Q: What chemical problem does this site pose for an antibody?

A: It mixes surfaces that want different partners. The target, a DRTGG domain-containing protein from a Clostridiales bacterium, offers greasy helix residues such as Leu35, Met39, Ala59 and Leu63. Close by are the charged Glu65, Lys84, Asp87 and Glu88 and the polar Asn56. A binder has to cover the first group without leaving the second unpaired. The structures and effects discussed here all come from computation, not measurement, and real binding may differ.

Q: These are the starting sequences, with residues counted sequentially along each chain.
Target: MRTVSEIIEAMNLNVLTEVYRPDAEVKKGYAGDMLSHVMAHLESSECWFTILNSINVIAVASLNECPLVILTEGVVLQDPVVEKAKDEEICVCNTDMDTYTACAVLNGIMETMEA
Starting antibody Fv, heavy and light chains: VH: EVQLVESGGGLIQPGGSLRLSCAASGLTSDDKVFSWVRQAPGKGLEWVSVINKNGKGLYADSVKGRFTISRDNSKNTLYLQMNSLRAEDTAVYYCARYDDYSLSWGQGTLVTVSS VL: DIQMTQSPSSLSASVGDRVTITCQASQDDYGEPNWYQQKPGKAPKLLIYDTSNLQTGVPSRFSGSGSGTDFTFTISSLQPEDIATYYCQQDYYSELTFGQGTRLEIK

In silico complex, binder last:
């Protein structure tokens, strides 16, 4: 289990909004791009990997109390989405890694520290 | 097929309370998100509240502090507790379940707040 | 907060006419609105999702288009059963935002 700030540093993520809860604990990642499915299954202890950049990413993250959203493949947010994320205090980062690689990197970080 | 059936509407005086119920049948809904949406007579649709799978609710400013959304997954039932009712709360109240990109709606229940 | 403004608020048209309803978002949030039909005494019925996708079982005379802040709903040839109020809806899942509605009547 790692904190949001630890994950951001260890994965060298670019913060697109703000780090609102640096000490929030993350048990694992969740990867998915189907919003209704993510909304049903994403837990508040999971960071969310997605290539989506619409306003509904913020809505799902807010409703599911997601501590960290990680946009993969260099996806960025446009200004209206960034402003909504700030209003809802949703931490969104990005990485140039694809989703598989980003998930593998996080999993490696989690397993190494568990030992 | 999901069917949603609202109940508990009626005539109430200002300052009174009502509890609305929405029974979901067909599919297990314990991993689904639900909203209440209302429609005043002759007016448009207005979002009231949303509840996630874990029971966390969010509310429109117009009802915040007066209405409480809740769910009982063992009964597949959604609730809206409405306190301190006002004339402007008069509306047909619909429950709605979030599907992909859309909502599944019930038939609605009428709440009339009048002296 | 995003507001959805529909135009016109009401209209009358003849059977066979092309009907166009517009919906404008107060800012571009990259959301894709849905369009609902509501007949008197009934719950809203989804016609179009994500701007332009026709819901299963909906007649092909219904269509949607648009991008940015400007969206359009079209009935290519109005039928008598199309008398209803039509709503656009911003698909922000936690805070559903509806246009004020457009009441459509047949002359």
């Amino acid at each position: 289990m790692r904190t949001v700030s630890e994950i951001i540093e260890a994965m060298n993520l670019n913060v697109l909004t703000e780090v609102y809860r640096p000490d929030a604990e993350v048990k694992k990642g969740y990867a998915g791009d189907m919003l209704s499915h993510v909304m049903a299954h994403l837990e508040s202890s999971e960071c969310w990997f997605t290539i989506l950049n619409s306003i509904n990413v913020i809505a799902v993250a807010s409703l599911n109390e997601c501590p960290l959203v990680i946009l993969t493949e260099g996806v960025v947010l446009q200004d209206p989405v960034v402003e909504k994320a700030k209003d809802e205090e949703i931490c969104v980062c990005n990485t140039d890694m694809d989703t598989y690689t980003a998930c593998a990197v996080l999993n490696g970080i989690m397993e190494t520290m568990e030992a | 097929e999901v069917q949603l059936v609202e109940s508990g509407g009626g005539l109430i005086q200002p300052g009174g309370s009502l509890r609305l119920s929405c029974a979901a049948s067909g599919l297990t809904s314990d991993d689904k998100v639900f909203s209440w949406v209302r429609q005043a007579p002759g007016k448009g649709l207005e979002w009231v509240s949303v509840i996630n799978k874990n029971g966390k609710g969010l509310y429109a400013d117009s009802v915040k502090g007066r209405f409480t959304i809740s769910r009982d997954n063992s009964k597949n039932t959604l609730y809206l507790q409405m306190n301190s009712l006002r004339a402007e709360d008069t509306a047909v109240y619909y429950c709605a379940r979030y599907d992909d990109y859309s909502l599944s709606w019930g038939q609605g229940t009428l709440v009339t707040v009048s002296s | 907060d995003i507001q959805m403004t529909q135009s016109p608020s009401s209209l009358s048209a003849s059977v066979g006419d092309r009907v166009t309803i517009t919906c404008q978002a107060s800012q571009d949030d990259y959301g894709e609105p849905n369009w609902y039909q509501q007949k008197p005494g009934k719950a809203p019925k989804l016609l179009i999702y994500d701007t332009s996708n026709l819901q299963t079982g909906v007649p092909s005379r219904f269509s949607g288009s648009g991008s940015g802040t400007d969206f359009t709903f079209t009935i290519s040839s109005l039928q008598p059963e199309d008398i209803a109020t039509y709503y656009c809806q911003q698909d922000y899942y936690s805070e559903l935002t509806f246009g004020q509605g457009t009441r459509l009547e047949i002359k």
This is the first template. What happens with light-chain Y30P and Y93V together?

A: This mutant is predicted to be tolerated, with little change, so the template stays. Tyr30, in CDR-L1, rests on target Gln78; Pro30 touches Leu52 instead. Tyr93, in CDR-L3, lies against Leu35, Met39, Asn56 and Val60, and its backbone hydrogen-bonds to Asn56. Val93 keeps only Met39 and Val60. The pose shifts, and light-chain Ser94 gains a hydrogen bond to Asn56, which may offset part of the loss.

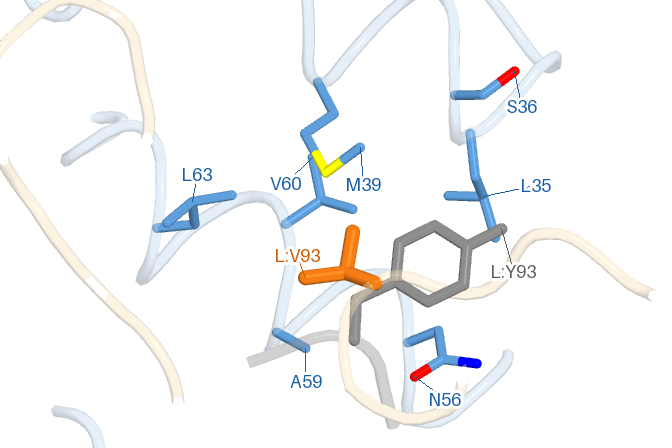
Light-chain Y93V near target residues Leu35, Met39, Asn56 and Val60, with the old side chain gray, the new one orange and the target blue. In every panel, a dashed line is a polar contact in that particular model; a bond that most other predictions lack is treated as absent in the text.

Q: And heavy-chain D31S with light-chain Y93K?

A: The pair is predicted to destabilize the complex, and the template is unchanged. Asp31, in CDR-H1, sits against target Ala40, while Tyr93 has the contacts just described. The model places neither Ser31 nor Lys93 with confidence, so the contacts can't assign the blame. One plausible factor is that a charged lysine replaces an aromatic ring beside Leu35 and Met39.

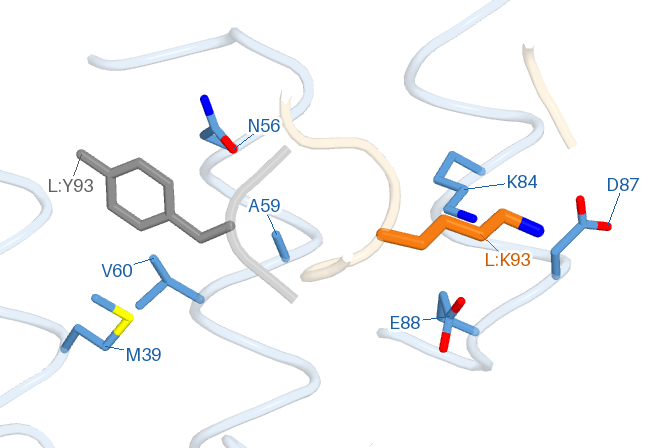
Light-chain Y93K laid onto the earlier design's pose, near target residues Met39, Asn56, Val60 and Lys84.

Q: What do light-chain D91L and Y93G do together?

A: This mutant is a far better predicted binder and becomes the new template. Both positions are in CDR-L3. Asp91 hydrogen-bonds to target Asn56 through backbone and side chain; Leu91 gives that up and lies against Ala59. Gly93 only grazes its surroundings, where Tyr93 made broad contact. The pose shifts, and heavy-chain Asn52 now hydrogen-bonds to Glu65. Leucine probably suits nonpolar Ala59, but the gain belongs to the pair, since neither replacement is tested alone here.

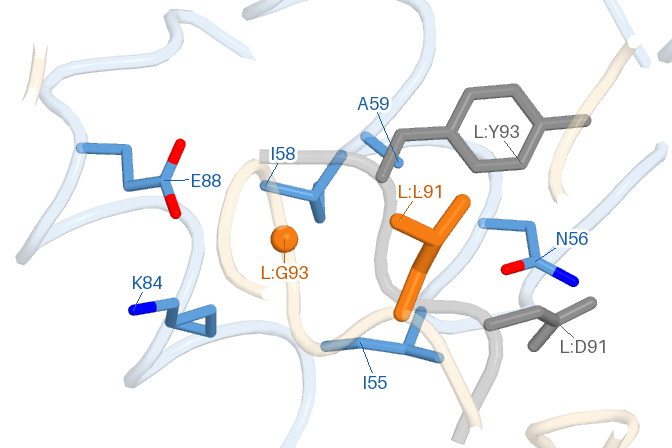
Light-chain D91L and Y93G, with the old binder laid onto the new pose, near target residues Asn56, Ala59 and Lys84.

Q: On that template, what does light-chain Y30K do?

A: It is predicted to be advantageous, and Lys30 is carried forward. In the current pose Tyr30 touches target Asn53, Ser54 and Gln78. Lys30 keeps the first two and drops Gln78. A long, polar side chain may suit these polar neighbors better than an aromatic ring, though the contacts alone don't account for the gain.

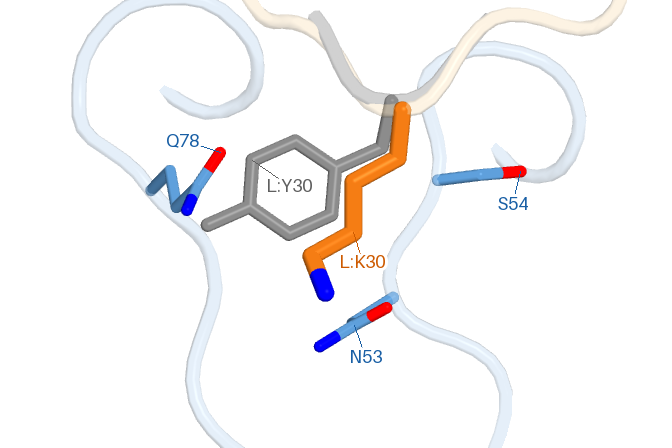
Light-chain Y30K near target residues Asn53, Ser54 and Gln78.

Q: What about light-chain S94V?

A: The replacement is computed to be unfavorable, so Ser94 stays. This CDR-L3 residue touches target Leu63 and hydrogen-bonds to Glu88 through both its backbone and its side chain. Val94 keeps the backbone bond and the contact with Leu63, but its nonpolar side chain can't hydrogen-bond to Glu88. That lost bond is the likely cost.

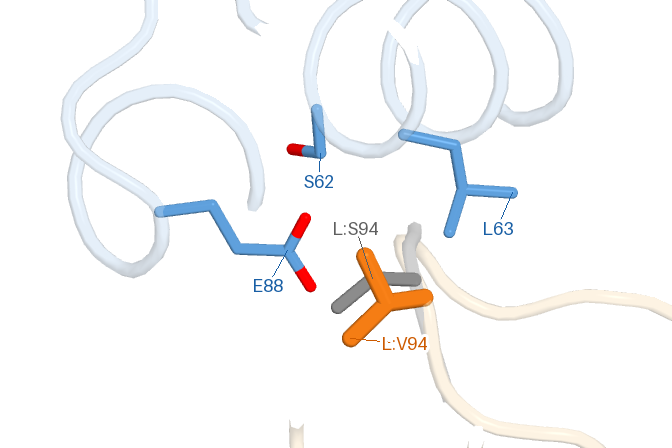
Light-chain S94V near target residues Leu63 and Glu88.

Q: Does heavy-chain K56R change the picture when it is combined with light-chain S94V?

A: The combination is predicted to be strongly damaging, and the template remains. Lys56, in CDR-H2, just reaches target Glu65, whereas Arg56 forms a salt bridge with it. Val94 again loses the side-chain bond to Glu88. The new salt bridge evidently doesn't rescue the mutant, and the contacts don't show why the drop is larger than with S94V alone.

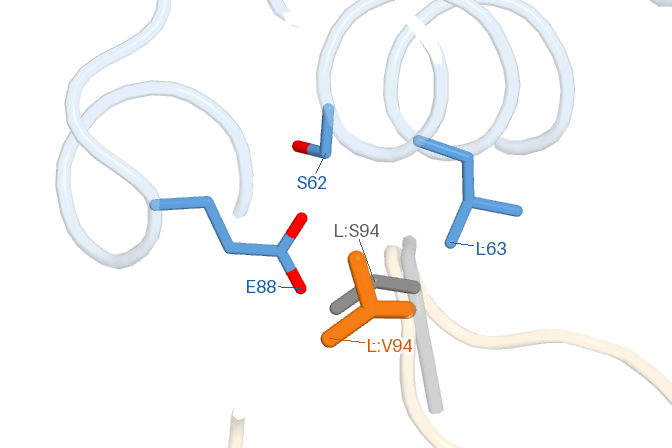
Light-chain S94V, from the mutant that also carries heavy-chain K56R, near target residues Leu63 and Glu88.

Q: And heavy-chain K56R with heavy-chain L58Y?

A: Almost nothing changes in the predicted ranking, and the template is kept. In CDR-H2, Arg56 makes only light contact with target Glu65 and Glu88, and Tyr58, like Leu58, skims Ser62 and Glu88. Nearby, Asn52 gains a hydrogen bond to the backbone of Ser62 but leaves Glu65, and light-chain Ser94 no longer touches Leu63. These small gains and losses may roughly cancel.

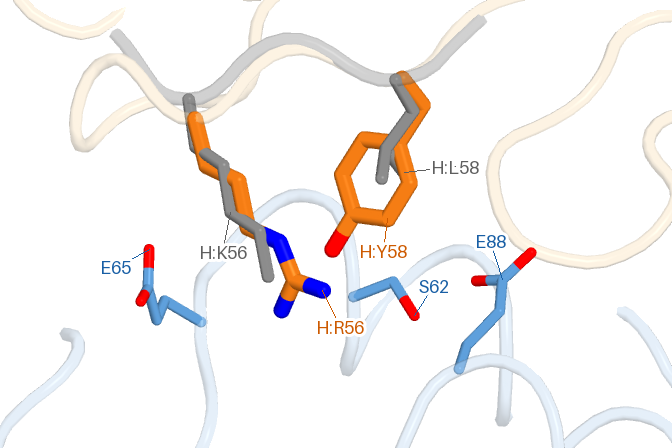
Heavy-chain K56R and L58Y near target residues Ser62, Glu65 and Glu88.

Q: What do heavy-chain Y98H and D100S do in CDR-H3?

A: Together they make a far poorer predicted binder, so neither is kept. Tyr98 covers target Leu63, while His98 moves to Met39. Asp100 rests on Ser36, and Ser100 forms new hydrogen bonds with Ser36, His37 and His41. The pose shifts, and heavy-chain Val33 also leaves Leu63. Losing nonpolar cover there may outweigh the added polar bonds, but the two replacements can't be separated.

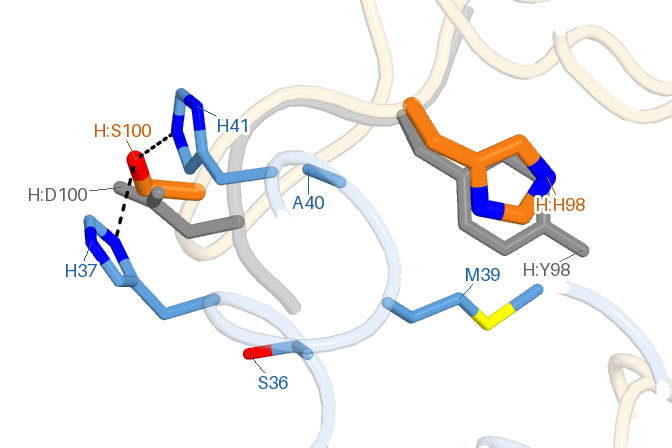
Heavy-chain Y98H and D100S, with the old binder laid onto the new pose, near target residues Ser36, His37, Met39 and His41.

Q: And light-chain E32S with light-chain S94V?

A: This mutant is predicted to be damaging, and the template holds. Glu32, in CDR-L1, lightly touches target Asn56, and Ser32 has no lasting contact. Val94 once more lacks the side-chain bond to Glu88. As S94V is already unfavorable by itself, it may explain the result; any effect of E32S stays unresolved.

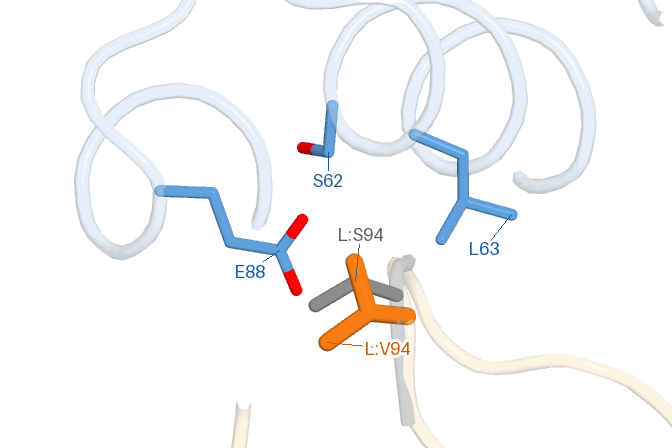
Light-chain S94V, from the mutant that also carries light-chain E32S, near target residues Leu63 and Glu88.

Q: What does heavy-chain L58E do by itself?

A: It is predicted to destabilize the complex, and Leu58 is retained. Leu58 sits at the edge of the interface, brushing target Ser62 and Glu88. Glu58 keeps no steady contact. Repulsion between two acids, the new Glu58 and the target's Glu88, is a reasonable explanation.

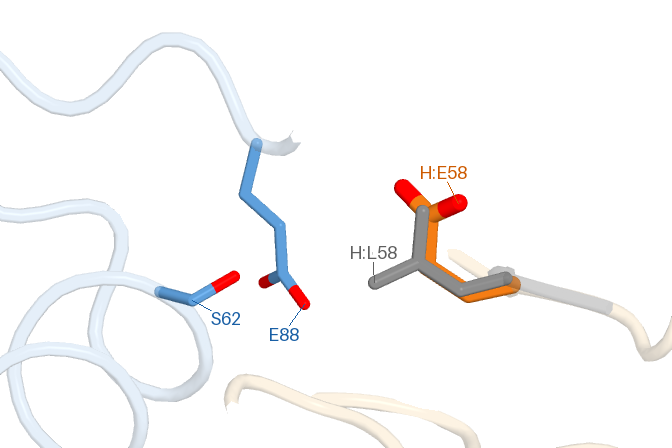
Heavy-chain L58E near target residues Ser62 and Glu88.

Q: And light-chain N53S?

A: The replacement is predicted to be neutral, and the template doesn't change. Neither Asn53 nor Ser53, in CDR-L2, makes steady contact with the target, which fits the lack of effect.

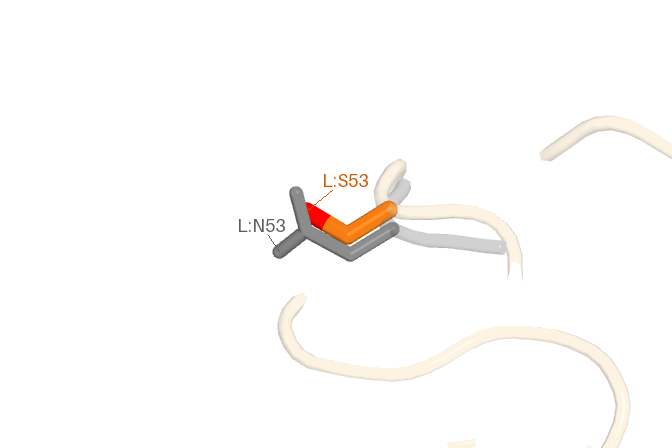
Light-chain N53S, with no target residue close enough to be drawn.

Q: What about heavy-chain L58Y with light-chain S94V?

A: It is a poorer predicted binder than the template, which stays in place. Tyr58 reaches target Leu63 and hydrogen-bonds to Glu88. Val94 touches Ala59 and Leu63 but loses both of Ser94's bonds to Glu88. The pose also shifts, and heavy-chain Asn54 loses its hydrogen bond to Glu65. Tyr58's new contacts apparently don't make up for these losses.

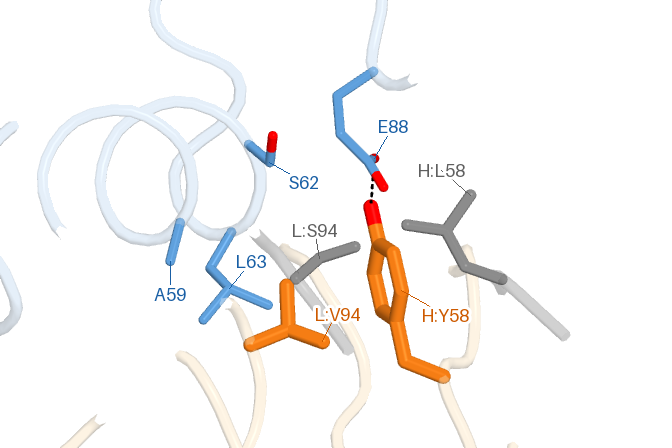
Heavy-chain L58Y and light-chain S94V near target residues Ala59, Leu63 and Glu88.

Q: And heavy-chain N54G with light-chain G93E?

A: The pair is computed to be unfavorable, so the template keeps Asn54 and Gly93. Asn54, in CDR-H2, hydrogen-bonds to target Glu65; Gly54 has no side chain to do so. Glu93 gains a salt bridge with Lys84, but the pose shifts and heavy-chain Tyr98 leaves Leu63. The new charge pair may not repay what is lost, and the split between the replacements is unknown.

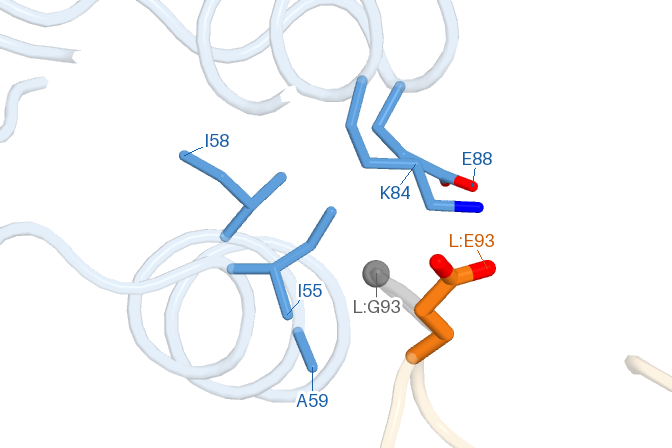
Light-chain G93E near target residues Ile55, Lys84 and Glu88.

Q: What do heavy-chain D100Y and light-chain E95Y do?

A: They are predicted to destabilize the complex strongly, and the template stands. Tyr100 trades Asp100's contact with target Ser36 for contact and a hydrogen bond with His41. In CDR-L3, Glu95 forms a salt bridge with Lys84, although Asp87 and Glu88 are close enough to repel it. Tyr95 has no steady contact. Losing the charge pair is a likely contributor, but the pose shifts and the effects can't be divided.

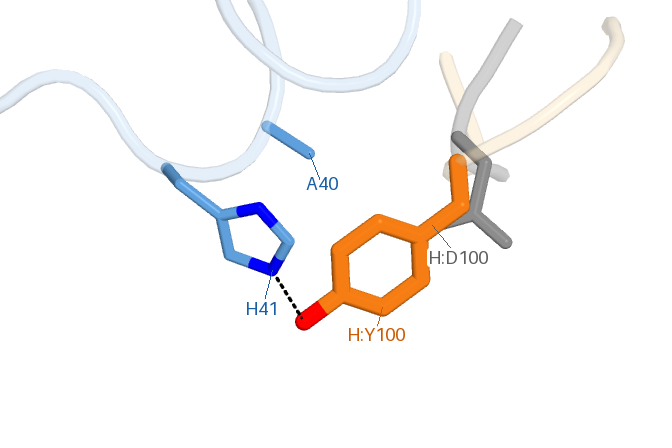
Heavy-chain D100Y, with the old binder laid onto the new pose, near target residues Ala40 and His41.

Q: And light-chain S94Y with light-chain E95L?

A: This mutant is predicted to be severely damaging, and the template is retained. Tyr94 and Leu95 both lack steady contact with the target. Gone are Ser94's bonds to Glu88 and Glu95's salt bridge with Lys84, which probably accounts for much of the loss, in unknown shares.

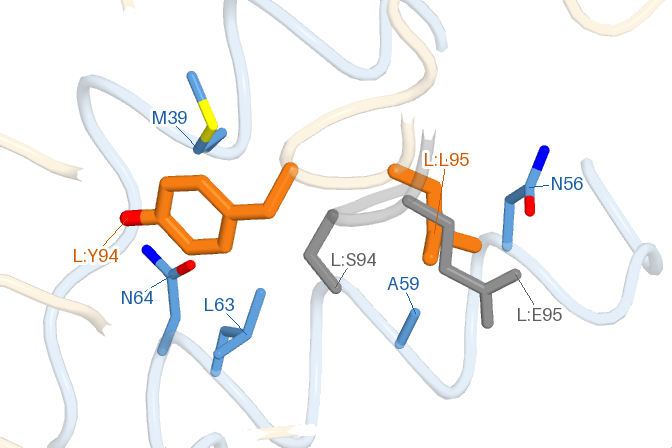
Light-chain S94Y and E95L, with the old binder laid onto the new pose, near target residues Met39, Asn56, Ala59 and Leu63.

Q: Which design ends up as the best?

A: The template carrying light-chain D91L, Y93G and Y30K. It is predicted to be far better than the start, with moderate confidence in its interface.
Final antibody Fv, heavy and light chains: VH: EVQLVESGGGLIQPGGSLRLSCAASGLTSDDKVFSWVRQAPGKGLEWVSVINKNGKGLYADSVKGRFTISRDNSKNTLYLQMNSLRAEDTAVYYCARYDDYSLSWGQGTLVTVSS VL: DIQMTQSPSSLSASVGDRVTITCQASQDDKGEPNWYQQKPGKAPKLLIYDTSNLQTGVPSRFSGSGSGTDFTFTISSLQPEDIATYYCQQLYGSELTFGQGTRLEIK

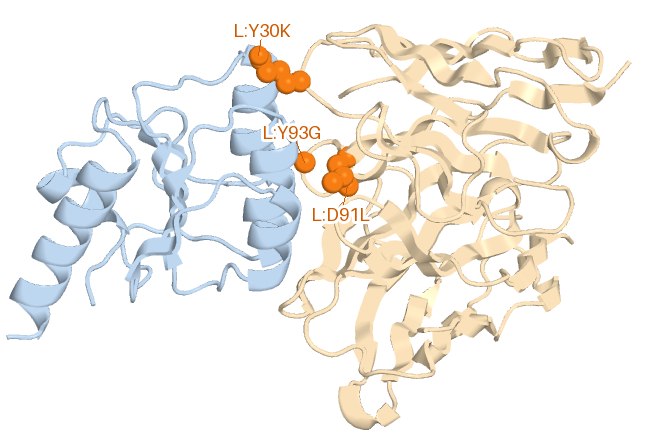
The whole final complex, with the target pale blue, the binder pale orange and the side chains that differ from the start shown as orange spheres.

Q: What, then, does this target want from a binder?

A: The predictions favor nonpolar cover over the greasy patch, with heavy-chain Val33 and Tyr98 on Leu63 and light-chain Leu91 on Ala59. Around it they favor polar and charged partners: heavy-chain Asn52 and Asn54 for Glu65, heavy-chain Lys53 for the backbone of Met39 and Ala40, and light-chain Glu95 for Lys84.

Light-chain position 94 gives the clearest lesson. A small side chain that can hydrogen-bond to Glu88 is favored there, and valine is unfavorable alone and in every pair tried. Light-chain position 93 does well as glycine beside Leu91, and the lysine and glutamate mutants both fare worse, though each carries a second replacement. Lysine is favored at light-chain position 30.

At heavy-chain position 58, avoid an acid near Glu88; tyrosine looks tolerable when paired with Arg56. Changes at heavy-chain 98 and 100 and light-chain 95 come only in pairs with large predicted losses, so keeping Tyr98, Asp100 and Glu95 is the cautious choice. Light-chain position 53, away from the target, seems free to vary, at least to serine.